# Side-chain substitutions in a minibinder against UniProt P40896

Target, the protein with UniProt accession P40896 (possibly a single domain of it): MLMPKSVALLRIRYTLEAALARGFTTVRDCGGAEGFLKAEIRQGSLNGPRLITCGHAISQTGGHGDLRSGALPASAFDSCSCHFGQVGVVADGVPECYKAAREEFRRGADFIKIMGGGGVASPTDKISNKQFCDDEIKALVDVANSYHTYVTAHAYTAEAIQNCIKLGVKGIEHGNLLDERTAELMAELGCYLTPTLVTYKVMGSDQFSAFLGPENSRKNTEVLYKGIDAMKIAQKKKVKICFGSDLLGPLYGYQTQEFRIRGKVQTTQEILLSATVTPAEMNGLGDKLGQIKPGFIADLLMMKSNPLDDITILDEPESNILFVMKEGRIY

Starting design, an 80-residue minibinder: GSKVRITIYFLPGVSPELAEKLKEALKELAKELGAELEVEIRVENGIIKLEVKIDSPEAEKLAEEILMLLFELIYELMEE

The two are predicted to dock like this:
């Protein structure tokens, strides 16, 4: 849904402040968070988590990040203005992929996000789609490597995941249809998986199913039931797992429910590591973030109860977090 | 007087070196506050547990102050 940019900016402030209050001192955004937000947070003009950003997600024409209606002409400008403004950009062919990735780094991106497969909430693709040709994916990876960082890809199916990681993609977002062989390959290659189970549960609920059109509701149902099994496979095969929620717009308030859902398939220690040590390592920050050690940045939570005894207390942050510290400052 | 127990779990990846420095700093802080504090560090299931026991007529008020000072002390020790 489109809204005035001034209203969208006010909601971004609320969203960021709320995420920090829920204990997220660092957030990796996979589309829409622009460099000015990072600058405002660094300067103290805006309270919020440390942002690790890709700028815009890069998509092929008609891919998951291309949110234009099929009825619009190719020249139409159409962008998702959810939380952080325009979510994606379109690039077709090797030269456009080079340029798109370089543009995101010029604008301050820390990594590259691509749409390696079809999605649930996009109008013109199918979950079964493999997106981008091999040479396009390699071009995006080559650019990220030249900036000493990584590419992460939206992908649901085993085929799309394998194609991406064989071409050098470091991370997979979602991965709901992952199979055992693909998980073995991810572990062998040292790739990271960021499951986002809560978004499919919430979007499939009676309260929120209206946010999806009929076609997107069908896509969401397909991935909802497979996601927990895929997580079990990934855990069994020792894939490096990061914490993520992938919540859109008004659903951001449900982000902590991911802790509760993961409690069904991971130990409490595995869940805590997935939200701290593992994502810090993925982003090249393993010597600075994610642990309480001398020389590390002082991001700390003080809790009323021990989450190792009951992980669900993290899904009740207003009742259970006493203090949030980010970079030594108490919020 | 009143007795209050504060139990703090350091999660995840806490350095034993940091925990020992914290224990020593808390003992020095107890002397400055003139309060009877007992500080113990234990490792349970790979997790470092810090217990602070306060025996004072104003133990509950002191507990709040100690929690904030502890938070600031952890920050200072991480800056080293």
């Amino acid at each position: 849904m489109l809204m005035p940019k001034s209203v969208a900016l006010l909601r971004i402030r609320y969203t960021l402040e709320a995420a920090l209050a829920r204990g997220f001192t660092t957030v990796r955004d996979c589309g829409g968070a622009e460099g000015f937000l990072k600058a405002e947070i660094r300067q103290g003009s805006l309270n919020g988590p440390r942002l690790i950003t890709c700028g815009h997600a890069i998509s092929q024409t008609g891919g998951h990040g291309d949110l234009r209606s099929g009825a619009l002409p190719a020249s139409a400008f159409d962008s998702c203005s959810c939380h952080f403004g325009q979510v994606g950009v379109v690039a077709d062919g090797v030269p456009e992929c080079y340029k798109a990735a370089r543009e995101e780094f010029r604008r301050g991106a820390d990594f590259i996000k691509i749409m390696g497969g079809g999605g649930v909430a996009s109008p013109t693709d199918k979950i079964s789609n493999k997106q981008f040709c091999d040479d396009e994916i390699k071009a995006l990876v080559d650019v990220a490597n030249s900036y000493h960082t990584y590419v992460t890809a939206h992908a649901y199916t085993a085929e799309a995941i394998q194609n991406c990681i064989k071409l050098g993609v470091k991370g997979i977002e979602h991965g709901n249809l992952l199979d055992e062989r693909t998980a073995e390959l991810m572990a062998e290659l040292g790739c990271y998986l960021t499951p986002t189970l809560v978004t499919y549960k919430v979007m499939g609920s009676d309260q929120f199913s209206a946010f999806l059109g009929p076609e997107n509701s069908r896509k969401n149902t397909e991935v909802l039931y497979k996601g927990i099994d895929a997580m079990k496979i990934a855990q069994k095969k020792k894939v490096k797992i990061c914490f993520g929620s992938d919540l859109l717009g008004p659903l951001y308030g449900y982000q902590t429910q991911e802790f509760r859902i993961r409690g069904k398939v991971q130990t409490t220690q595995e869940i805590l590591l997935s939200a701290t040590v593992t994502p810090a390592e993925m982003n090249g920050l393993g010597d600075k973030l994610g642990q309480i050690k001398p020389g590390f940045i002082a991001d700390l939570l003080m809790m009323k109860s021990n989450p190792l005894d009951d992980i669900t207390i993290l899904d009740e942050p207003e009742s259970n977090i006493l203090f949030v510290m980010k970079e030594g400052r108490i919020y | 007087g009143s007795k209050v127990r504060i139990t703090i779990y350091f999660l995840p990846g806490v350095s034993p070196e940091l925990a020992e420095k914290l224990k020593e700093a808390l003992k020095e802080l107890a002397k400055e506050l003139g309060a009877e504090l007992e500080v113990e560090i234990r490792v349970e299931n790979g997790i470092i547990k810090l217990e602070v026991k306060i025996d004072s007529p104003e133990a509950e008020k002191l507990a709040e102050e100690i929690l904030m000072l502890l938070f600031e002390l952890i920050y200072e020790l991480m800056e080293e």

The site lay toward the target's C-terminus. It comprised a helix bearing Leu272 and Thr276, a loop from Gly290 to Ala298, strands spanning Asp299 to Met303 and Leu322 to Met325, and the loops following them. All structures and effects reported here were computed, not measured, and real binding may differ.

Each design was made from the best one so far, called the reference, and compared with it. The first reference was the starting design, which could not be placed reliably on the target.

## Design 1: Y9L and S15W

The predicted effect of Y9L, in the binder's first strand, and S15W, in the following loop, was neutral. Trading an aromatic ring for leucine and a small hydroxyl group for a bulky indole left the binder without a dependable position, so there were no contacts to interpret. Neither substitution was kept.

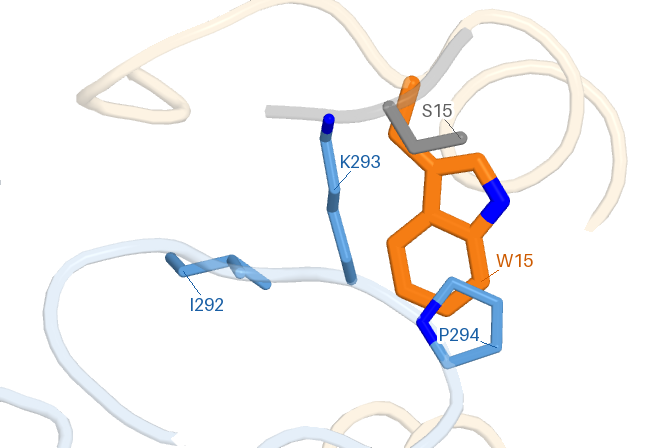
S15W is shown with target Ile292, Lys293 and Pro294, the old side chain in gray, the new one in orange and target residues in blue. The close-ups each come from a single predicted structure, whose polar contacts are dashed; the text follows the consensus of the predictions, so the two can differ.

## Design 2: F10I, L11F and E36K

Together, F10I, L11F and E36K had a large positive predicted effect. The binder now took up a defined position. In its first strand, Ile10 rested against target Ile292, while Phe11 lay among target Gln269, Leu272, Leu273 and Leu308. Lys36, in a binder loop, made no lasting contact.

An aromatic ring suits a leucine-rich patch, and two isoleucines can shield each other from water. The strand substitutions were thus plausible causes, although none of the three was tested alone. All were carried into the new reference.

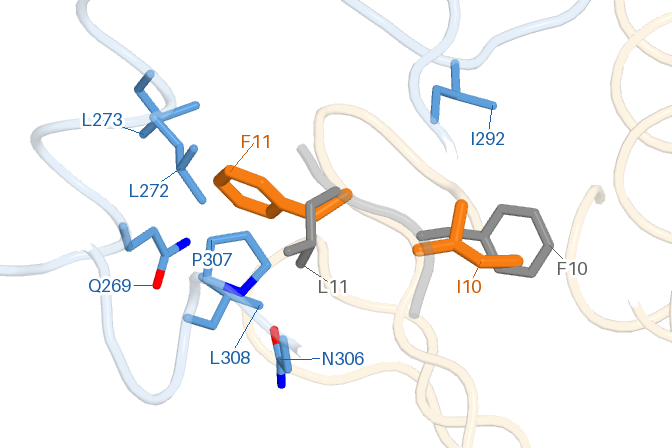
L11F and F10I are shown with target residues including Gln269, Leu272, Leu273, Ile292 and Leu308.

## Design 3: F11L, L70M and I74F

For F11L, L70M and I74F, the predicted effect was probably negative. Leu11 only grazed target Leu272 and Ile292, and binder Pro12 lost both its contact with target Val277 and its backbone hydrogen bond to Ile292. In the binder's second helix, Met70 brushed target Met302, and Phe74 reached Ile292 as well as Leu300. Binder Ile8 and Tyr9 also gained contacts, but these additions apparently did not make up for the looser fit around position 11. The reference was unchanged.

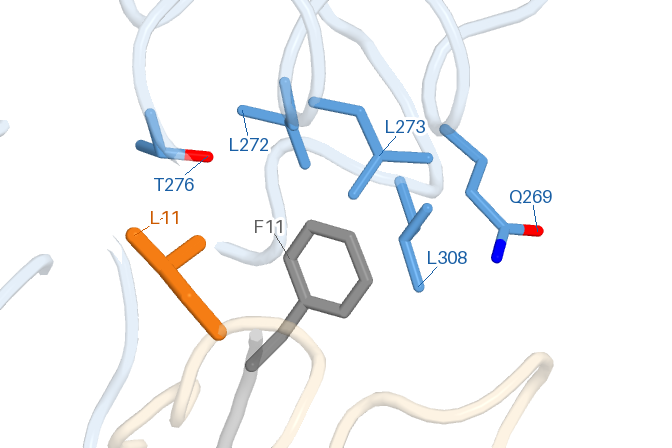
F11L is shown with target Gln269, Leu272, Leu273, Thr276 and Leu308.

## Design 4: K21R and M68Y

K21R and M68Y made little predicted difference and were set aside. Arg21, in the binder's first helix, came into marginal contact with target Pro294. In the second helix, Met68 had leaned on target Phe323, whereas Tyr68 merely skimmed Phe323 and Ile330. The larger, stiffer side chain seemed to fit no better than flexible methionine.

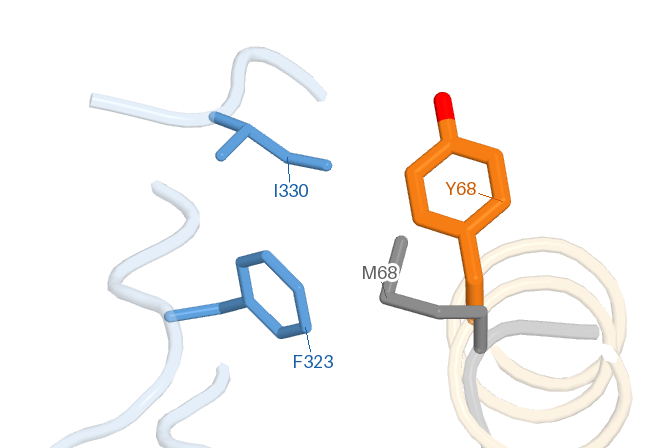
M68Y is shown beside target Phe323 and Ile330.

## Design 5: T7E, F11L and P12D

A large negative predicted effect followed T7E, F11L and P12D, and the design was discarded. The binder could no longer be positioned reliably. Its Thr7 had made no persistent contact, but Phe11 had occupied the leucine-rich patch, and Pro12 had lain against target Leu273 and Val277 while hydrogen bonding to the Ile292 backbone.

Leu11 had allowed a defined complex in design 3, which cast suspicion on the acidic substitutions. Aspartate at position 12 would bring charge to a nonpolar surface and remove proline's backbone restraint, though its share of the loss was not isolated.

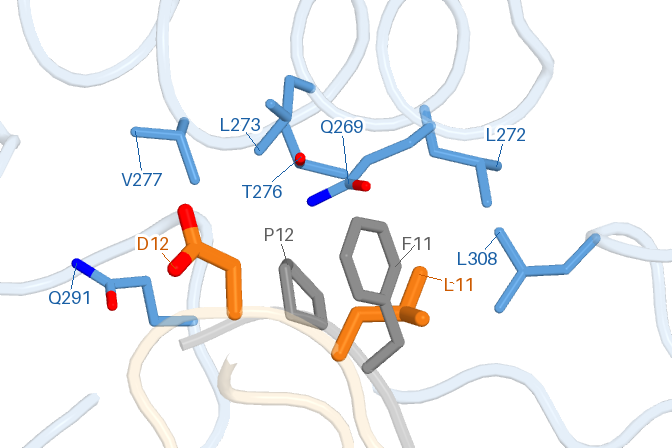
P12D and F11L are shown with target residues including Leu272, Leu273, Val277 and Leu308.

## Design 6: F71W and L77W

The predicted effect of F71W and L77W, both in the second helix, was positive. Trp71 covered the same nonpolar target residues as Phe71 had: Leu300, Leu301, Met302, Phe323, Met325 and Ile330. Where Leu77 had scarcely reached target Pro294, Trp77 settled against both Pro294 and Ile292.

The broad indole at position 77 may have buried more of the target loop, outweighing contacts lost by binder Ile10 and Pro12. This design became the reference.

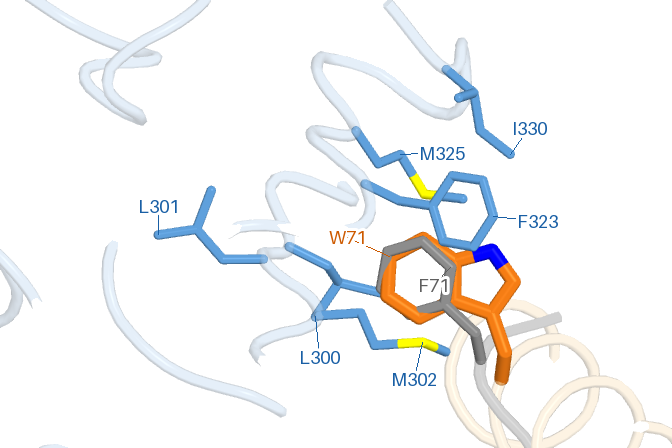
F71W is shown with target Leu300, Leu301, Met302, Phe323, Met325 and Ile330.

## Design 7: K61R, A63M and W71F

Combining K61R, A63M and W71F gave a negative predicted effect, so the reference stood. Positions 61 and 63, in the second helix, had no stable target contact before or after. Phe71 kept the tryptophan's partners except Leu301. Binder Leu67 and Met68 gained contacts, while Phe11 parted from target Pro307 and Ile47 from target Leu308. These mixed changes did not clearly explain the decline.

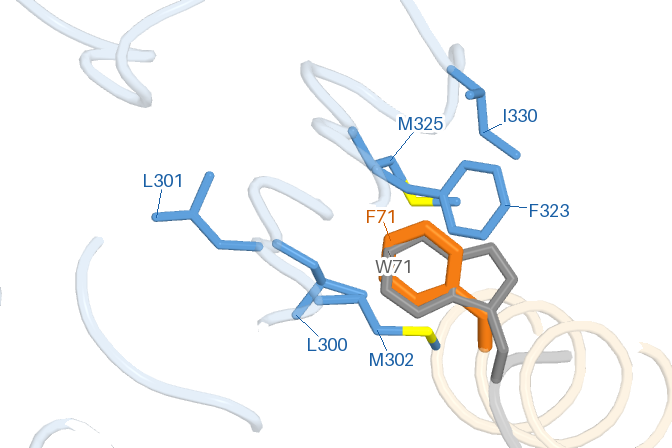
W71F is shown with target Leu300 to Met302, Phe323, Met325 and Ile330.

## Design 8: K21R and W71F

Paired with K21R, W71F was predicted to be roughly neutral, and the design was not adopted. Arg21 did not engage the target, Phe71 made the same contacts as in design 7, and Trp77 lost touch with target Ile292. Either aromatic side chain therefore seemed adequate at position 71. By inference, the decline in design 7 owed more to K61R or A63M, and the gain in design 6 more to L77W.

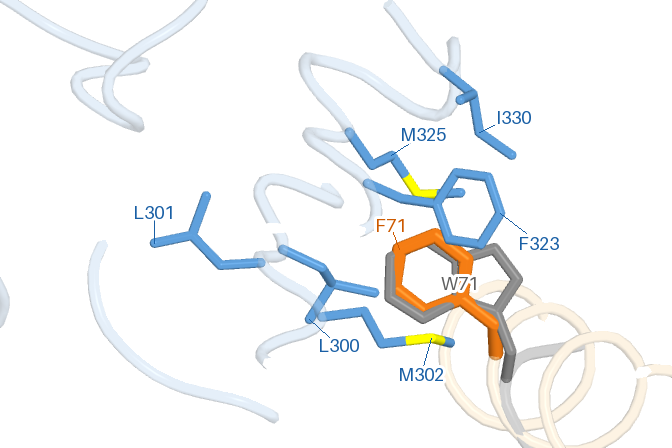
W71F is shown among target residues including Leu300, Met302, Phe323 and Met325.

## Design 9: A30R, K31E, W71F and W77L

A30R, K31E, W71F and W77L produced a strongly positive predicted effect and set a new reference. The binder shifted on the target. Its Ile8 met target Met302, and its Tyr9 lay against Lys304 and formed a backbone hydrogen bond with Met303, as paired strands do. Binder Phe11 gave up target Leu308, and Pro12 lost its hydrogen bond to Ile292. Phe71 retained the whole nonpolar patch, while Leu77 only grazed target Pro294.

With both tryptophans reverted, this sequence differed from design 2 only by A30R and K31E, so its advantage over that design lay in this pair. Neither first-helix residue contacted the target steadily. They may have acted through the binder's fold or charge distribution, but the contacts did not show how.

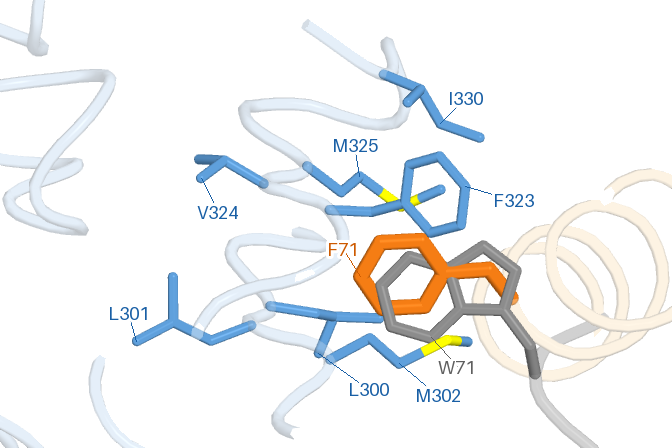
W71F is shown with target Leu300 to Met302, Phe323 to Met325 and Ile330.

## Design 10: S15Y and N45V

The predicted effect of the loop substitutions S15Y and N45V was strongly negative, and both were dropped. Ser15 had touched target Lys293 and made a backbone hydrogen bond with Ile292. Tyr15 spread across Ile292, Lys293 and Pro294 without that bond. Val45 met target Gln269, whereas Asn45 had brushed Leu308.

Binder Ile10 lost target Ile292 and Met302, and Phe11 exchanged Thr276 for Met303 and Leu314, although Pro12 regained its hydrogen bond. The bulky tyrosine may have displaced a closely fitted loop and strand, but N45V could also have contributed.

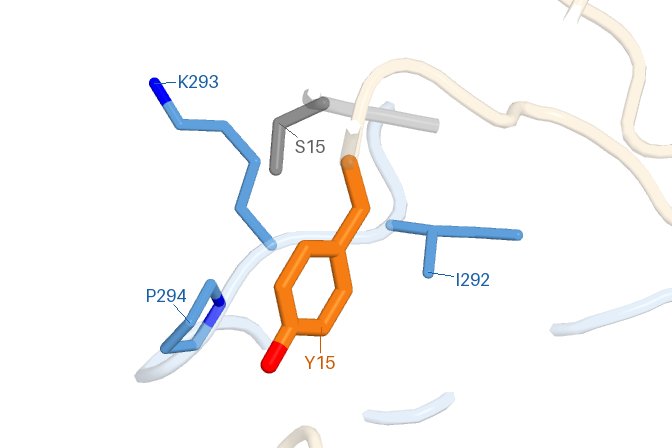
S15Y is shown with target Ile292, Lys293 and Pro294.

## Design 11: L69E

L69E had essentially no predicted effect and was not retained. Neither side chain at this second-helix position engaged the target, which probably explained why a charge was tolerated. Binder Phe11 traded target Leu272, Thr276 and Leu301 for Met303 and Asn306 at no evident cost.

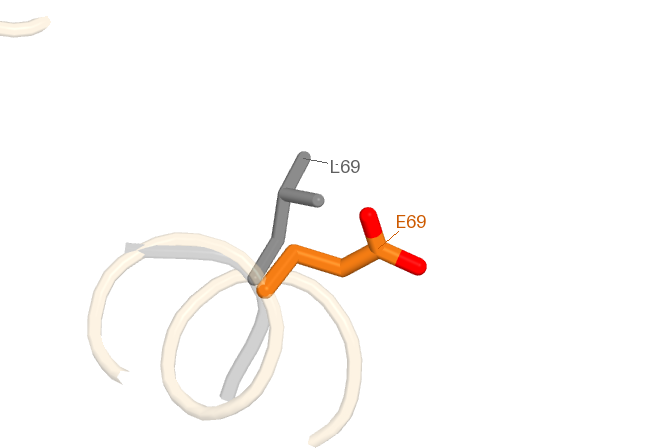
L69E is shown with no target residue near enough to draw.

## Design 12: S2D

The prediction for S2D was neutral, leaving the reference in place. In the binder's N-terminal loop, neither serine nor aspartate found a regular partner on the target, so the added charge presumably faced water.

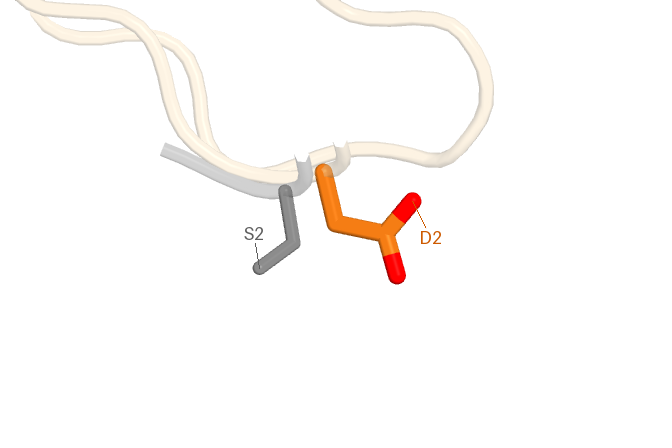
S2D is shown without target residues, none being close enough.

## Design 13: K21R and M68K

Little predicted change came from K21R and M68K, and neither was carried forward. Arg21 sat more fully against target Pro294 than lysine had. Lys68 preserved methionine's contacts with target Phe323 and Ile330, probably because its methylene chain could lie on a nonpolar surface while its charged tip stayed solvated.

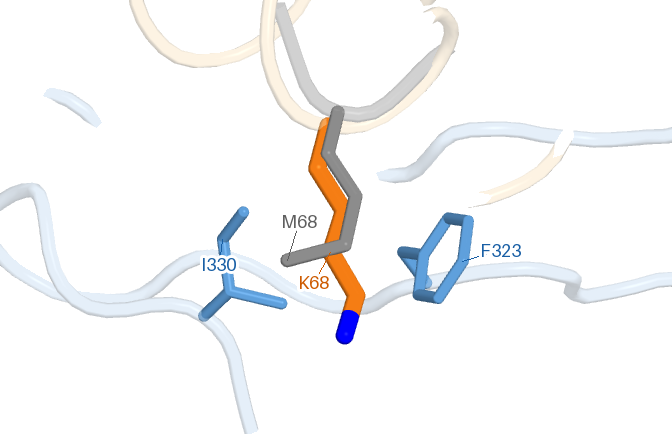
M68K is shown beside target Phe323 and Ile330.

## Design 14: R42E

R42E, a charge reversal in the binder's second strand, was neutral in its predicted effect and was not kept. Neither residue made sustained contact with the target, consistent with a position outside the interface.

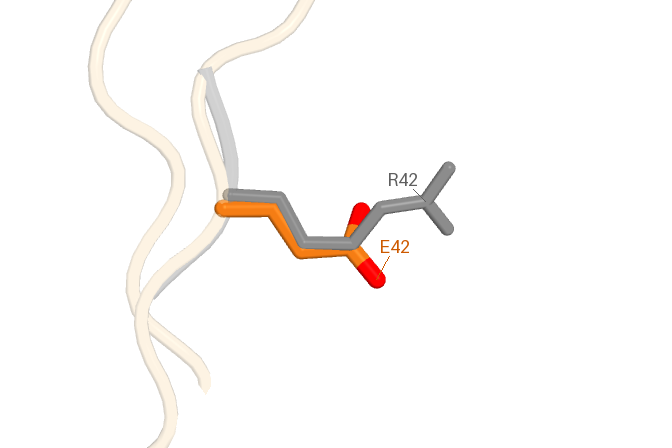
R42E is shown with no target residue within drawing range.

## The best design

Design 9 was the best overall, with a confidently modelled interface and a large predicted improvement over the start. It carried F10I, L11F, A30R, K31E and E36K.

Its sequence: GSKVRITIYIFPGVSPELAEKLKEALKELREELGAKLEVEIRVENGIIKLEVKIDSPEAEKLAEEILMLLFELIYELMEE

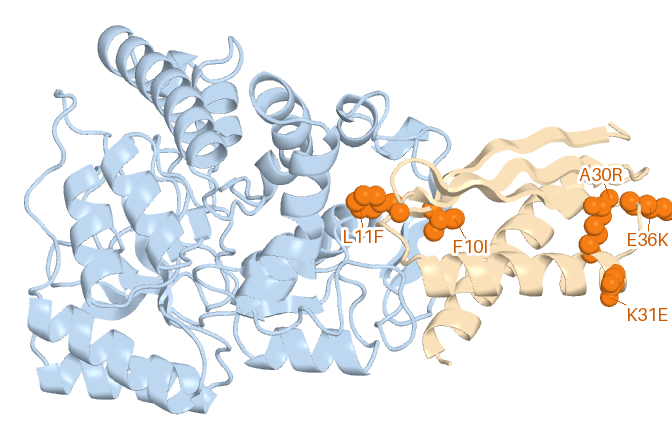
The whole complex is shown with the target in pale blue, the binder in pale orange and side chains that differ from the start as orange spheres.

## What the target wanted from a binder

The predictions favored a binder strand and loop that followed the target's backbone, with main-chain hydrogen bonds from binder Tyr9 to target Met303, Phe11 to Leu301, and Gly13 and Ser15 to Ile292. The preferred side chains, mostly inferred from combined substitutions, were a branched aliphatic at position 10, an aromatic ring at 11 near target Leu272, proline at 12 and a small residue at 15. Binder Leu18 added cover over the target loop.

They also favored a nonpolar face on the second helix. This centered on phenylalanine or tryptophan at position 71, over target Leu300, Met302, Phe323 and Met325, supported by binder Leu67, Ile74, Tyr75 and Met78. Position 68 accepted methionine, tyrosine or lysine, and tryptophan at 77 may have helped but was dispensable. Away from the interface, the Arg30 and Glu31 pair was favored, while acidic residues at 2, 42 and 69 made little difference.

The combinations to avoid, by these predictions, were those that shrank Phe11, especially alongside acidic residues at 7 and 12, and those that paired S15Y with N45V or K61R with A63M.